# Shaping a minibinder against 4a-hydroxytetrahydrobiopterin dehydratase

A phenylalanine projects from a helix of our target, 4a-hydroxytetrahydrobiopterin dehydratase. With a tyrosine and nearby leucines, it forms a hydrophobic patch bordered by acidic side chains. A 90-residue minibinder covers this patch with its first and second helices.

Target sequence: MILKELLPYIEKELENFKDWKASEKSITKAFIFDSHINALKFVEAVSLEAISRESFPEIKLSYEKVELAFFSENDSDVFKQIDFIKKIEQFCDCYGLKFAPEKNI

Starting binder: SKNLSKKELKKFDKYAAEARKLLLKVAHEIRKEFKDHKAAREEFEGKFLDVLAEYKAAKAELDPDALKEVIKEFKALLKEVRAKGKALRQ

Structure prediction before any mutation:
Amino acid sequence: MILKELLPYIEKELENFKDWKASEKSITKAFIFDSHINALKFVEAVSLEAISRESFPEIKLSYEKVELAFFSENDSDVFKQIDFIKKIEQFCDCYGLKFAPEKNI
Amino acid sequence: SKNLSKKELKKFDKYAAEARKLLLKVAHEIRKEFKDHKAAREEFEGKFLDVLAEYKAAKAELDPDALKEVIKEFKALLKEVRAKGKALRQ
Repeated sequence: MILKELLPYIEKELENFKDWKASEKSITKAFIFDSHINALKFVEAVSLEAISRESFPEIKLSYEKVELAFFSENDSDVFKQIDFIKKIEQFCDCYGLKFAPEKNI
Repeated sequence: SKNLSKKELKKFDKYAAEARKLLLKVAHEIRKEFKDHKAAREEFEGKFLDVLAEYKAAKAELDPDALKEVIKEFKALLKEVRAKGKALRQ
């Protein structure tokens, strides 16, 4: 887990990207694509980037939806995860994002 | 764990609040100053994490004098970040 005091820093660094949720345990987002094949291609792109960075989020692929979760074991994880998230945000639009999923209360 | 008097606890809370503001300021300044300089950014992120470990230890021990030292270290690191950022822009 990371220090609670780092949460405002994470939120600030990610403020221009929609729907990332940060906690002491993880940083997460759900992506919706226009097709299963494009969601699968996105998963491949994320996985190749993870190999290159030696940093692996949990990836859940369900139909057209991909959920990413970056689990934090210590405070040093935060900087690498932010960099990886920013890289993902640079390329995620290439795979036909439809829209962010609506939140049901 | 250490039991603090009311006076010592007020001092601890004061220093903890100041340290929290500084840690956020330093973290943000590192990313801002070294946006296009990955090696410098990683160097200073390492230094930040070293001071952050001291902050964690000082909080766990309820040690206001250790927090006061952490505050000094964050301030020194902030000056270092700004000086290096300035040098890289020349």

All structures and binding changes described here are computational predictions rather than observations. Each design is made from, and compared with, the best so far, which we call the baseline. Mutations always belong to the binder.

## Design 1: R31E

Arg31, in helix 1, hydrogen-bonds to target Tyr9, touches Glu13 and forms a salt bridge with Asp83, although it lies near the target's positive Lys86. The R31E variant is predicted to perform worse than the baseline. Glu31 pairs with Lys86, but loses the Tyr9 and Asp83 interactions and brings negative charge beside Glu13. In this setting, the exchange probably costs more than it returns.

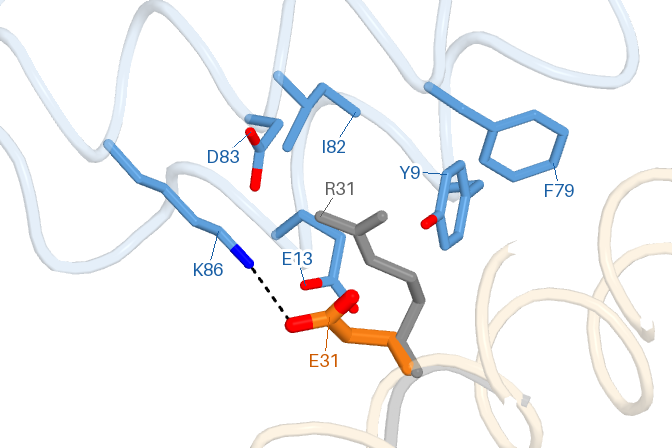
R31E near target Tyr9, Glu13, Asp83 and Lys86, with the old side chain gray, the new one orange and target residues blue. Only one of the repeated predictions is pictured each time, with dashes for its possible hydrogen bonds; the discussion ignores those that don't recur across predictions.

## Design 2: E45T

Glu45, in helix 2, lies against the target's central Phe79. If we introduce E45T, we see much looser predicted binding. The binder no longer has a reliable placement, perhaps because short, branched threonine cannot reach across the ring as glutamate does.

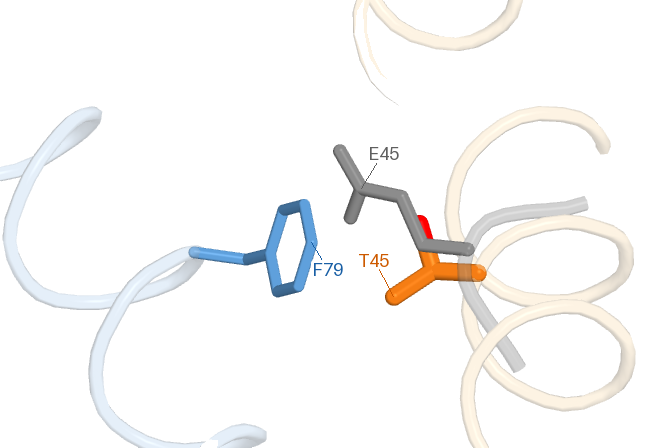
E45T beside target Phe79.

## Design 3: A27P, R31E and E45R

Ala27, in helix 1, touches target Tyr9; Arg31 engages target Tyr9, Glu13 and Asp83; and Glu45 meets target Phe79. With A27P, R31E and E45R, the binder is predicted to grip the target better.

Pro27 reaches both Tyr9 and Phe79, while Arg45 keeps the Phe79 contact and forms a salt bridge with Asp83. These gains may outweigh the repulsion Glu31 faces from Glu13 and Asp83, though this design alone cannot assign credit. All three mutations enter the baseline.

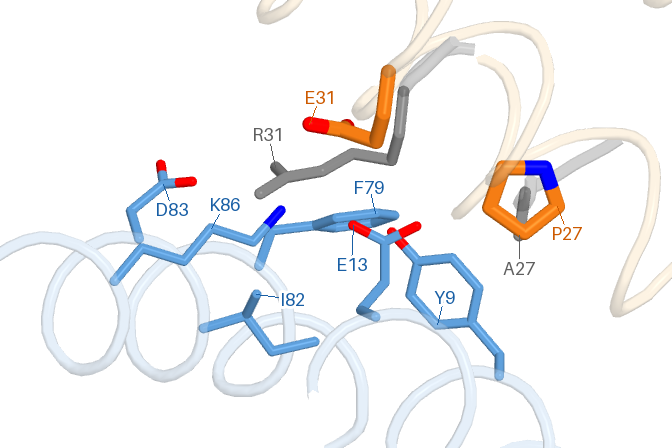
R31E and A27P among target Tyr9, Glu13, Phe79 and Asp83.

## Design 4: K59E

Lys59, in helix 2, forms a salt bridge with target Glu5. The K59E variant is expected to perform far worse than the baseline. The binder shifts, and Glu59 only grazes target Lys12. Binder Arg20 and Leu23 leave Glu5, and binder Leu52 leaves target Leu3. Turning attraction into repulsion plausibly dislodges this end of the interface.

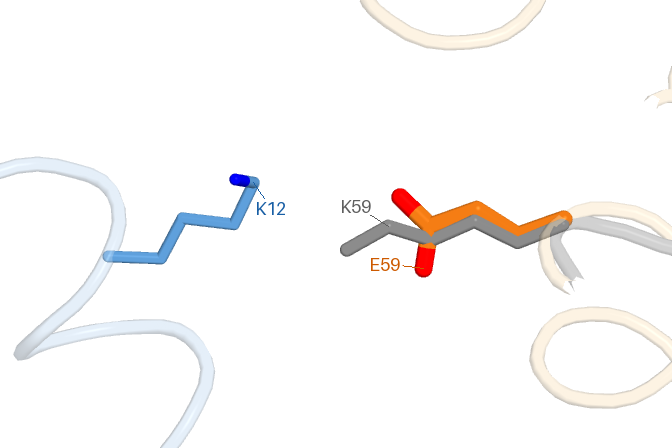
K59E near target Lys12, with the old binder overlaid on the new pose.

## Design 5: F48K

Phe48, in helix 2, nestles against target Leu6 and Phe79. Introducing F48K gives far looser computed binding. No dependable bound arrangement emerges, probably because lysine removes the aromatic surface and puts a charge where little water can reach it.

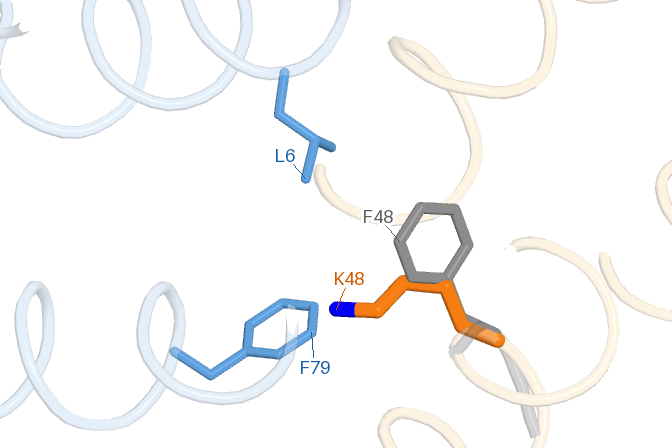
F48K by target Leu6 and Phe79, overlaid on the baseline pose.

## Design 6: L23F, P27S and R45K

Leu23, in helix 1, touches target Glu5, Pro27 meets target Tyr9 and Phe79, and Arg45 engages target Phe79 and Asp83. With L23F, P27S and R45K, the modelled grip is far worse. The binder's position becomes uncertain. Added bulk at 23, polarity at 27 or shorter reach at 45 could each contribute.

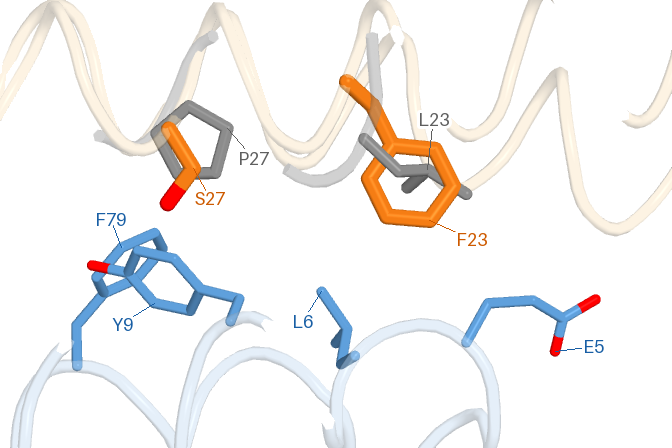
L23F and P27S by target Glu5, Leu6, Tyr9 and Phe79, overlaid on the baseline pose.

## Design 7: K56W

Lys56, in helix 2, rests against target Leu3 and pairs with target Asp75. The K56W variant is predicted to fare far worse than the baseline, with no well-defined complex. Tryptophan cannot replace the salt bridge, and its rigid rings may fit poorly where a flexible chain lay.

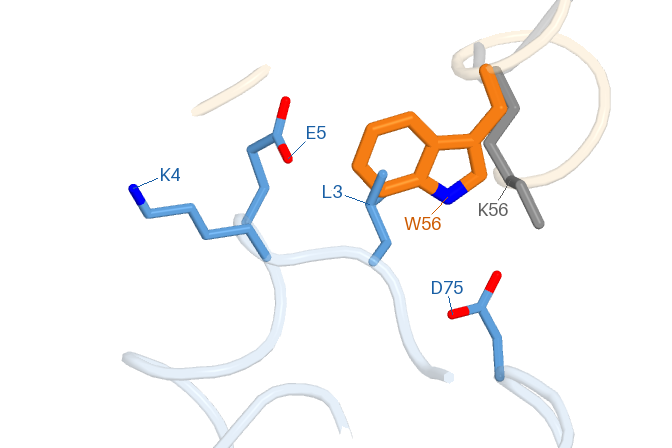
K56W by target Leu3 and Asp75, overlaid on the baseline pose.

## Design 8: R45F

Arg45 lies along target Phe79 and offers its charge to target Asp83. If we introduce R45F, predicted binding loosens greatly. Phe45 still touches Phe79, and binder Glu31 gains a hydrogen bond to target Tyr9, but the salt bridge is gone. Contact with the ring is apparently not enough.

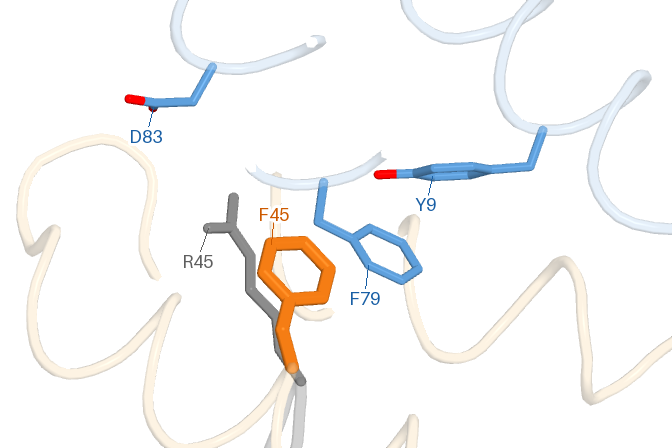
R45F with target Tyr9, Phe79 and Asp83.

## Design 9: R45E

R45E returns the starting glutamate to the position where arginine contacts target Phe79 and Asp83. With it, the binder is expected to grip worse. Glu45 keeps the Phe79 contact, while binder Arg41 takes over Asp83 and binder Glu31 pairs with target Lys86, which may cushion the loss. This reversion isolates Arg45 as a contributor to the baseline's predicted affinity.

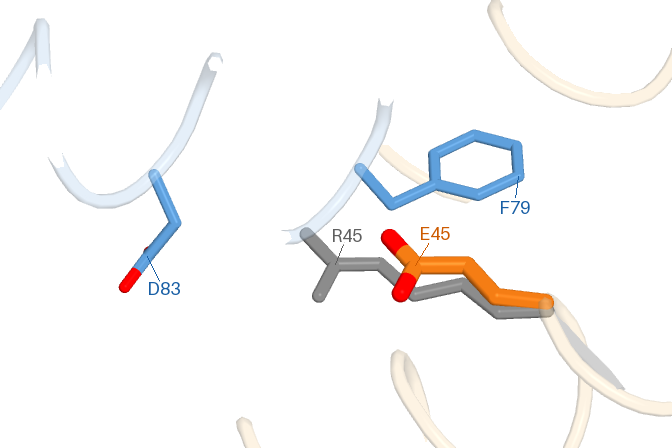
R45E with target Phe79 and Asp83.

## Design 10: R45N

R45N puts a small amide in place of the arginine spanning target Phe79 and Asp83. In the model, this variant performs far worse than the baseline. Asn45 touches Phe79 without a salt bridge, and a new hydrogen bond from binder His28 to target Glu13 does not compensate. Position 45 seems to prefer a long, flexible chain, ideally one that pairs with Asp83.

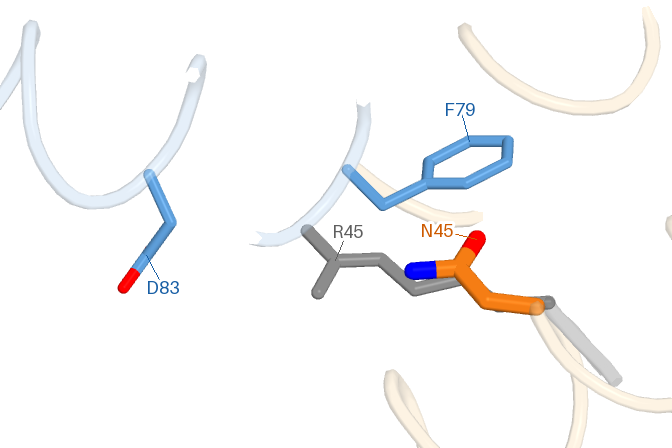
R45N with target Phe79 and Asp83.

## Design 11: P27W

Pro27 sits against target Tyr9 and Phe79. Introducing P27W leads to much looser predicted binding. The binder finds no convincing placement, suggesting that tryptophan is too large for the space beside these rings.

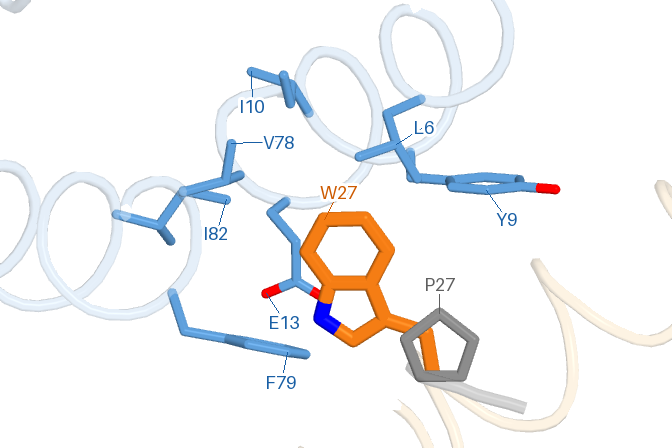
P27W among target Leu6, Tyr9, Phe79 and Ile82.

## Design 12: P27A, L52D and Y55M

Pro27 contacts the target's aromatic pair. In helix 2, Leu52 touches target Leu3, Leu6 and Asp75, while Tyr55 meets target Leu3 and hydrogen-bonds to Glu5. With P27A, L52D and Y55M, the computed grip is far worse, and the bound geometry is unresolved. Aspartate among leucines and beside Asp75 is a plausible cause, but its effect cannot be separated from the others.

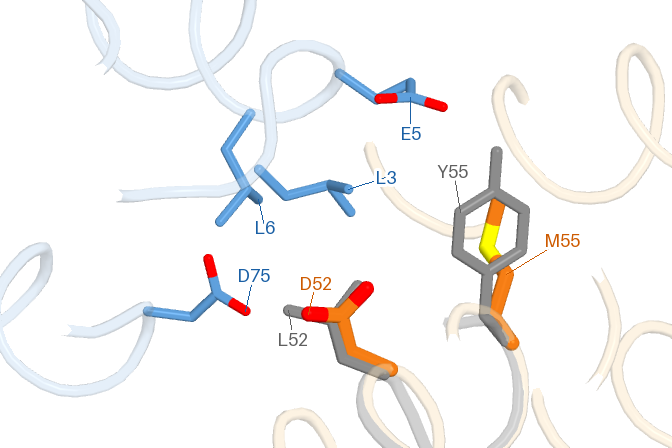
L52D and Y55M by target Leu3, Glu5, Leu6 and Asp75, overlaid on the baseline pose.

## Design 13: L24E

Leu24, in helix 1, covers target Pro8 and Tyr9. The L24E variant is predicted to perform on par with the baseline. Glu24 retains only Pro8, but binder His28 reaches target Lys12 and Glu13, and binder Glu31 meets Tyr9. These gains may offset the loss. The baseline keeps Leu24.

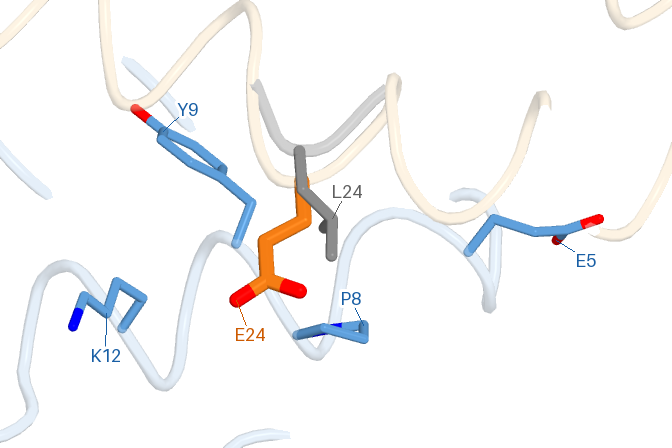
L24E with target Glu5, Pro8, Tyr9 and Lys12.

## Design 14: L9Q, P27I and A87E

Binder Leu9, in helix 1, and Ala87, in helix 3, make no lasting target contact, whereas Pro27 touches target Tyr9 and Phe79. If we introduce L9Q, P27I and A87E, predicted binding holds about steady. Ile27 contacts both rings, and the other new residues stay off the interface. Isoleucine appears to be an acceptable nonpolar substitute, but none of these mutations is carried forward.

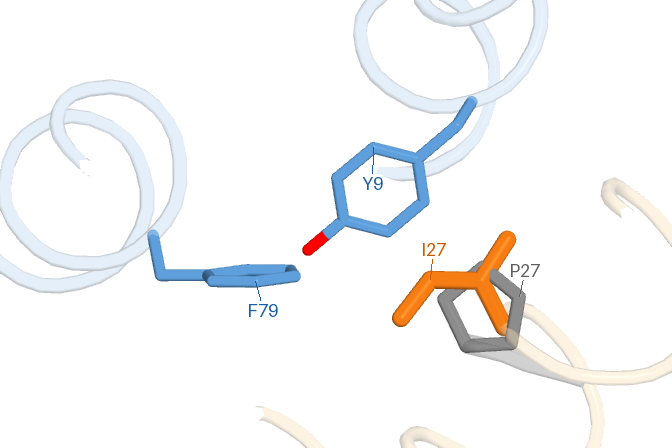
P27I with target Tyr9 and Phe79.

## Design 15: L49F

Leu49, in helix 2, lies against target Asp75, Ser76 and Phe79. With L49F, the binder is predicted to grip worse. Phe49 keeps the same partners, but among other adjustments binder Leu52 loses target Leu6. The larger ring may disturb the fit of its neighbours.

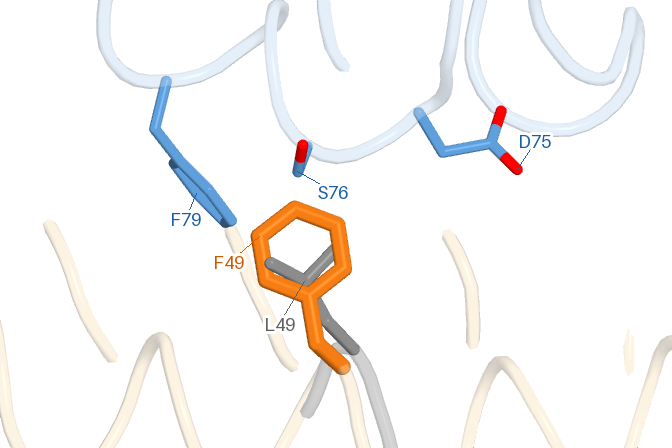
L49F with target Asp75, Ser76 and Phe79.

## Design 16: F48H, Y55Q and K59R

Phe48 meets target Leu6 and Phe79, Tyr55 meets target Leu3 and Glu5, and Lys59 pairs with that same glutamate. The variant carrying F48H, Y55Q and K59R is expected to perform far worse than the baseline. It cannot be placed reliably. Since arginine preserves the charge, lost hydrophobic surface at 48 and 55 seems the likelier cause, although no mutation is isolated.

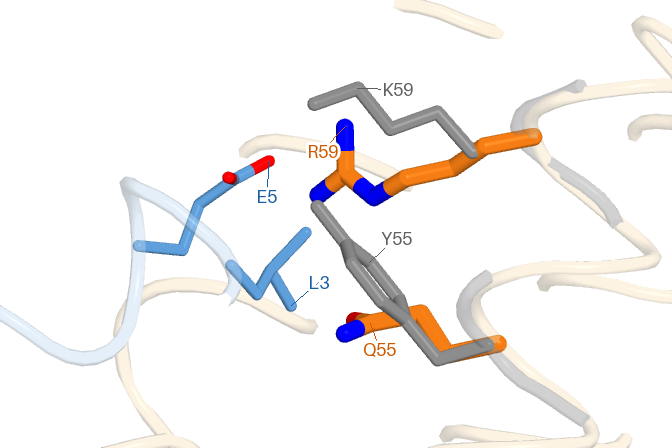
K59R and Y55Q by target Leu3 and Glu5, overlaid on the baseline pose.

## Design 17: P27K

Pro27 presents a small nonpolar ring to target Tyr9 and Phe79. Introducing P27K makes modelled binding far looser. No clear binding mode remains, probably because a long, charged chain suits this confined aromatic space poorly.

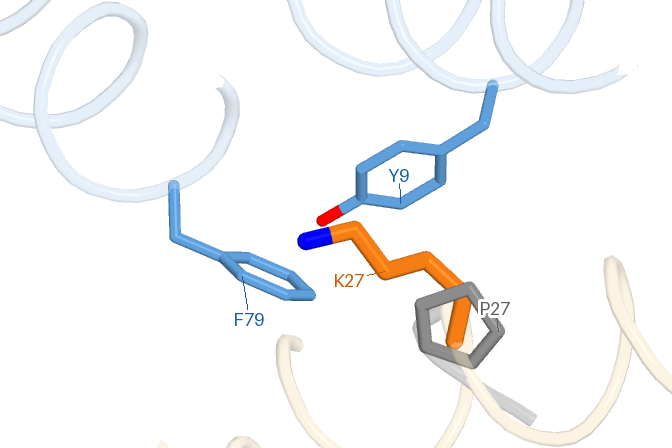
P27K by target Tyr9 and Phe79, overlaid on the baseline pose.

## Design 18: P27L, L52N and K56I

Pro27 touches target Tyr9 and Phe79. Binder Leu52 and Lys56 both contact target Leu3 and Asp75, and Leu52 also reaches target Leu6. With P27L, L52N and K56I, the predicted grip is far worse, leaving no trustworthy contacts to inspect. Losing the salt bridge at 56 or the nonpolar surface at 52 could be responsible, as could leucine's shape at 27.

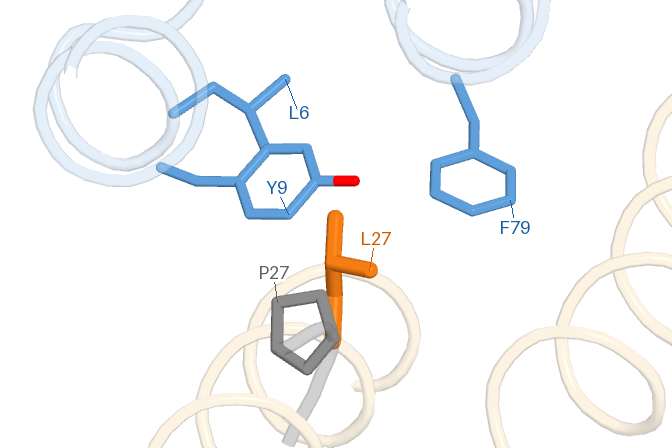
P27L with target Leu6, Tyr9 and Phe79.

## Design 19: H28M

His28, in helix 1, only brushes target Tyr9 and Glu13. The H28M variant is predicted to perform better than the baseline. Met28 settles against target Tyr9 and Lys12, although binder Leu52 gives up target Leu3. Flexible, nonpolar methionine probably follows the tyrosine ring and the lysine's hydrocarbon stem more closely than histidine can. H28M joins the baseline.

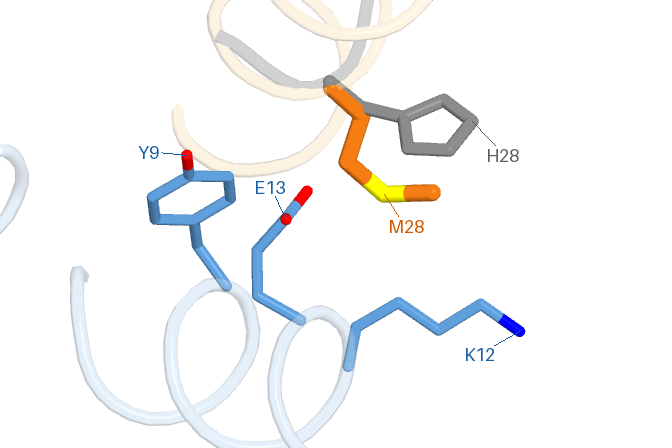
H28M with target Tyr9, Lys12 and Glu13.

## What this target wants from a binder

Design 19 is the best overall. It carries A27P, H28M, R31E and E45R, and is predicted to bind far better than the starting binder.

Final binder: SKNLSKKELKKFDKYAAEARKLLLKVPMEIEKEFKDHKAAREEFRGKFLDVLAEYKAAKAELDPDALKEVIKEFKALLKEVRAKGKALRQ

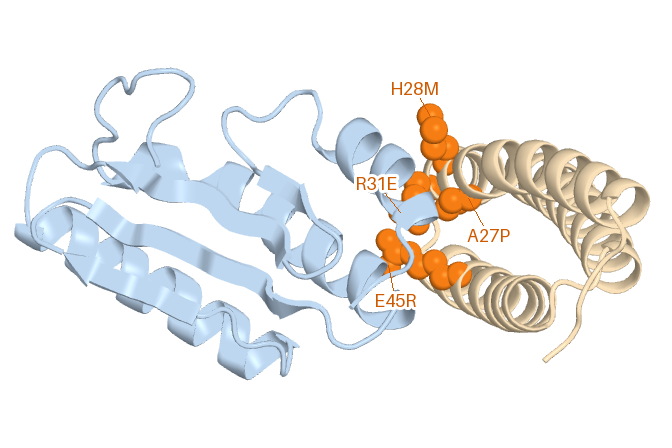
The final complex, with the target pale blue, the binder pale orange and side chains that differ from the start as orange spheres.

The predictions favor a closely fitted nonpolar cover over target Leu6, Tyr9 and Phe79. On the binder, this means phenylalanine at 48, leucine at 49, methionine at 28 and a compact nonpolar residue at 27, where proline and isoleucine appear comparable. Leu52 and Tyr55 extend the cover, though both are changed only in combination. Position 24 is more forgiving and accepts glutamate.

Around this patch, the predictions favor long, positive side chains facing the target's acids: binder Arg45 with Asp83, Lys56 with Asp75 and Lys59 with Glu5. They disfavor giving up these salt bridges, burying lysine at 27 or 48, and crowding 27 or 49 with a large aromatic ring.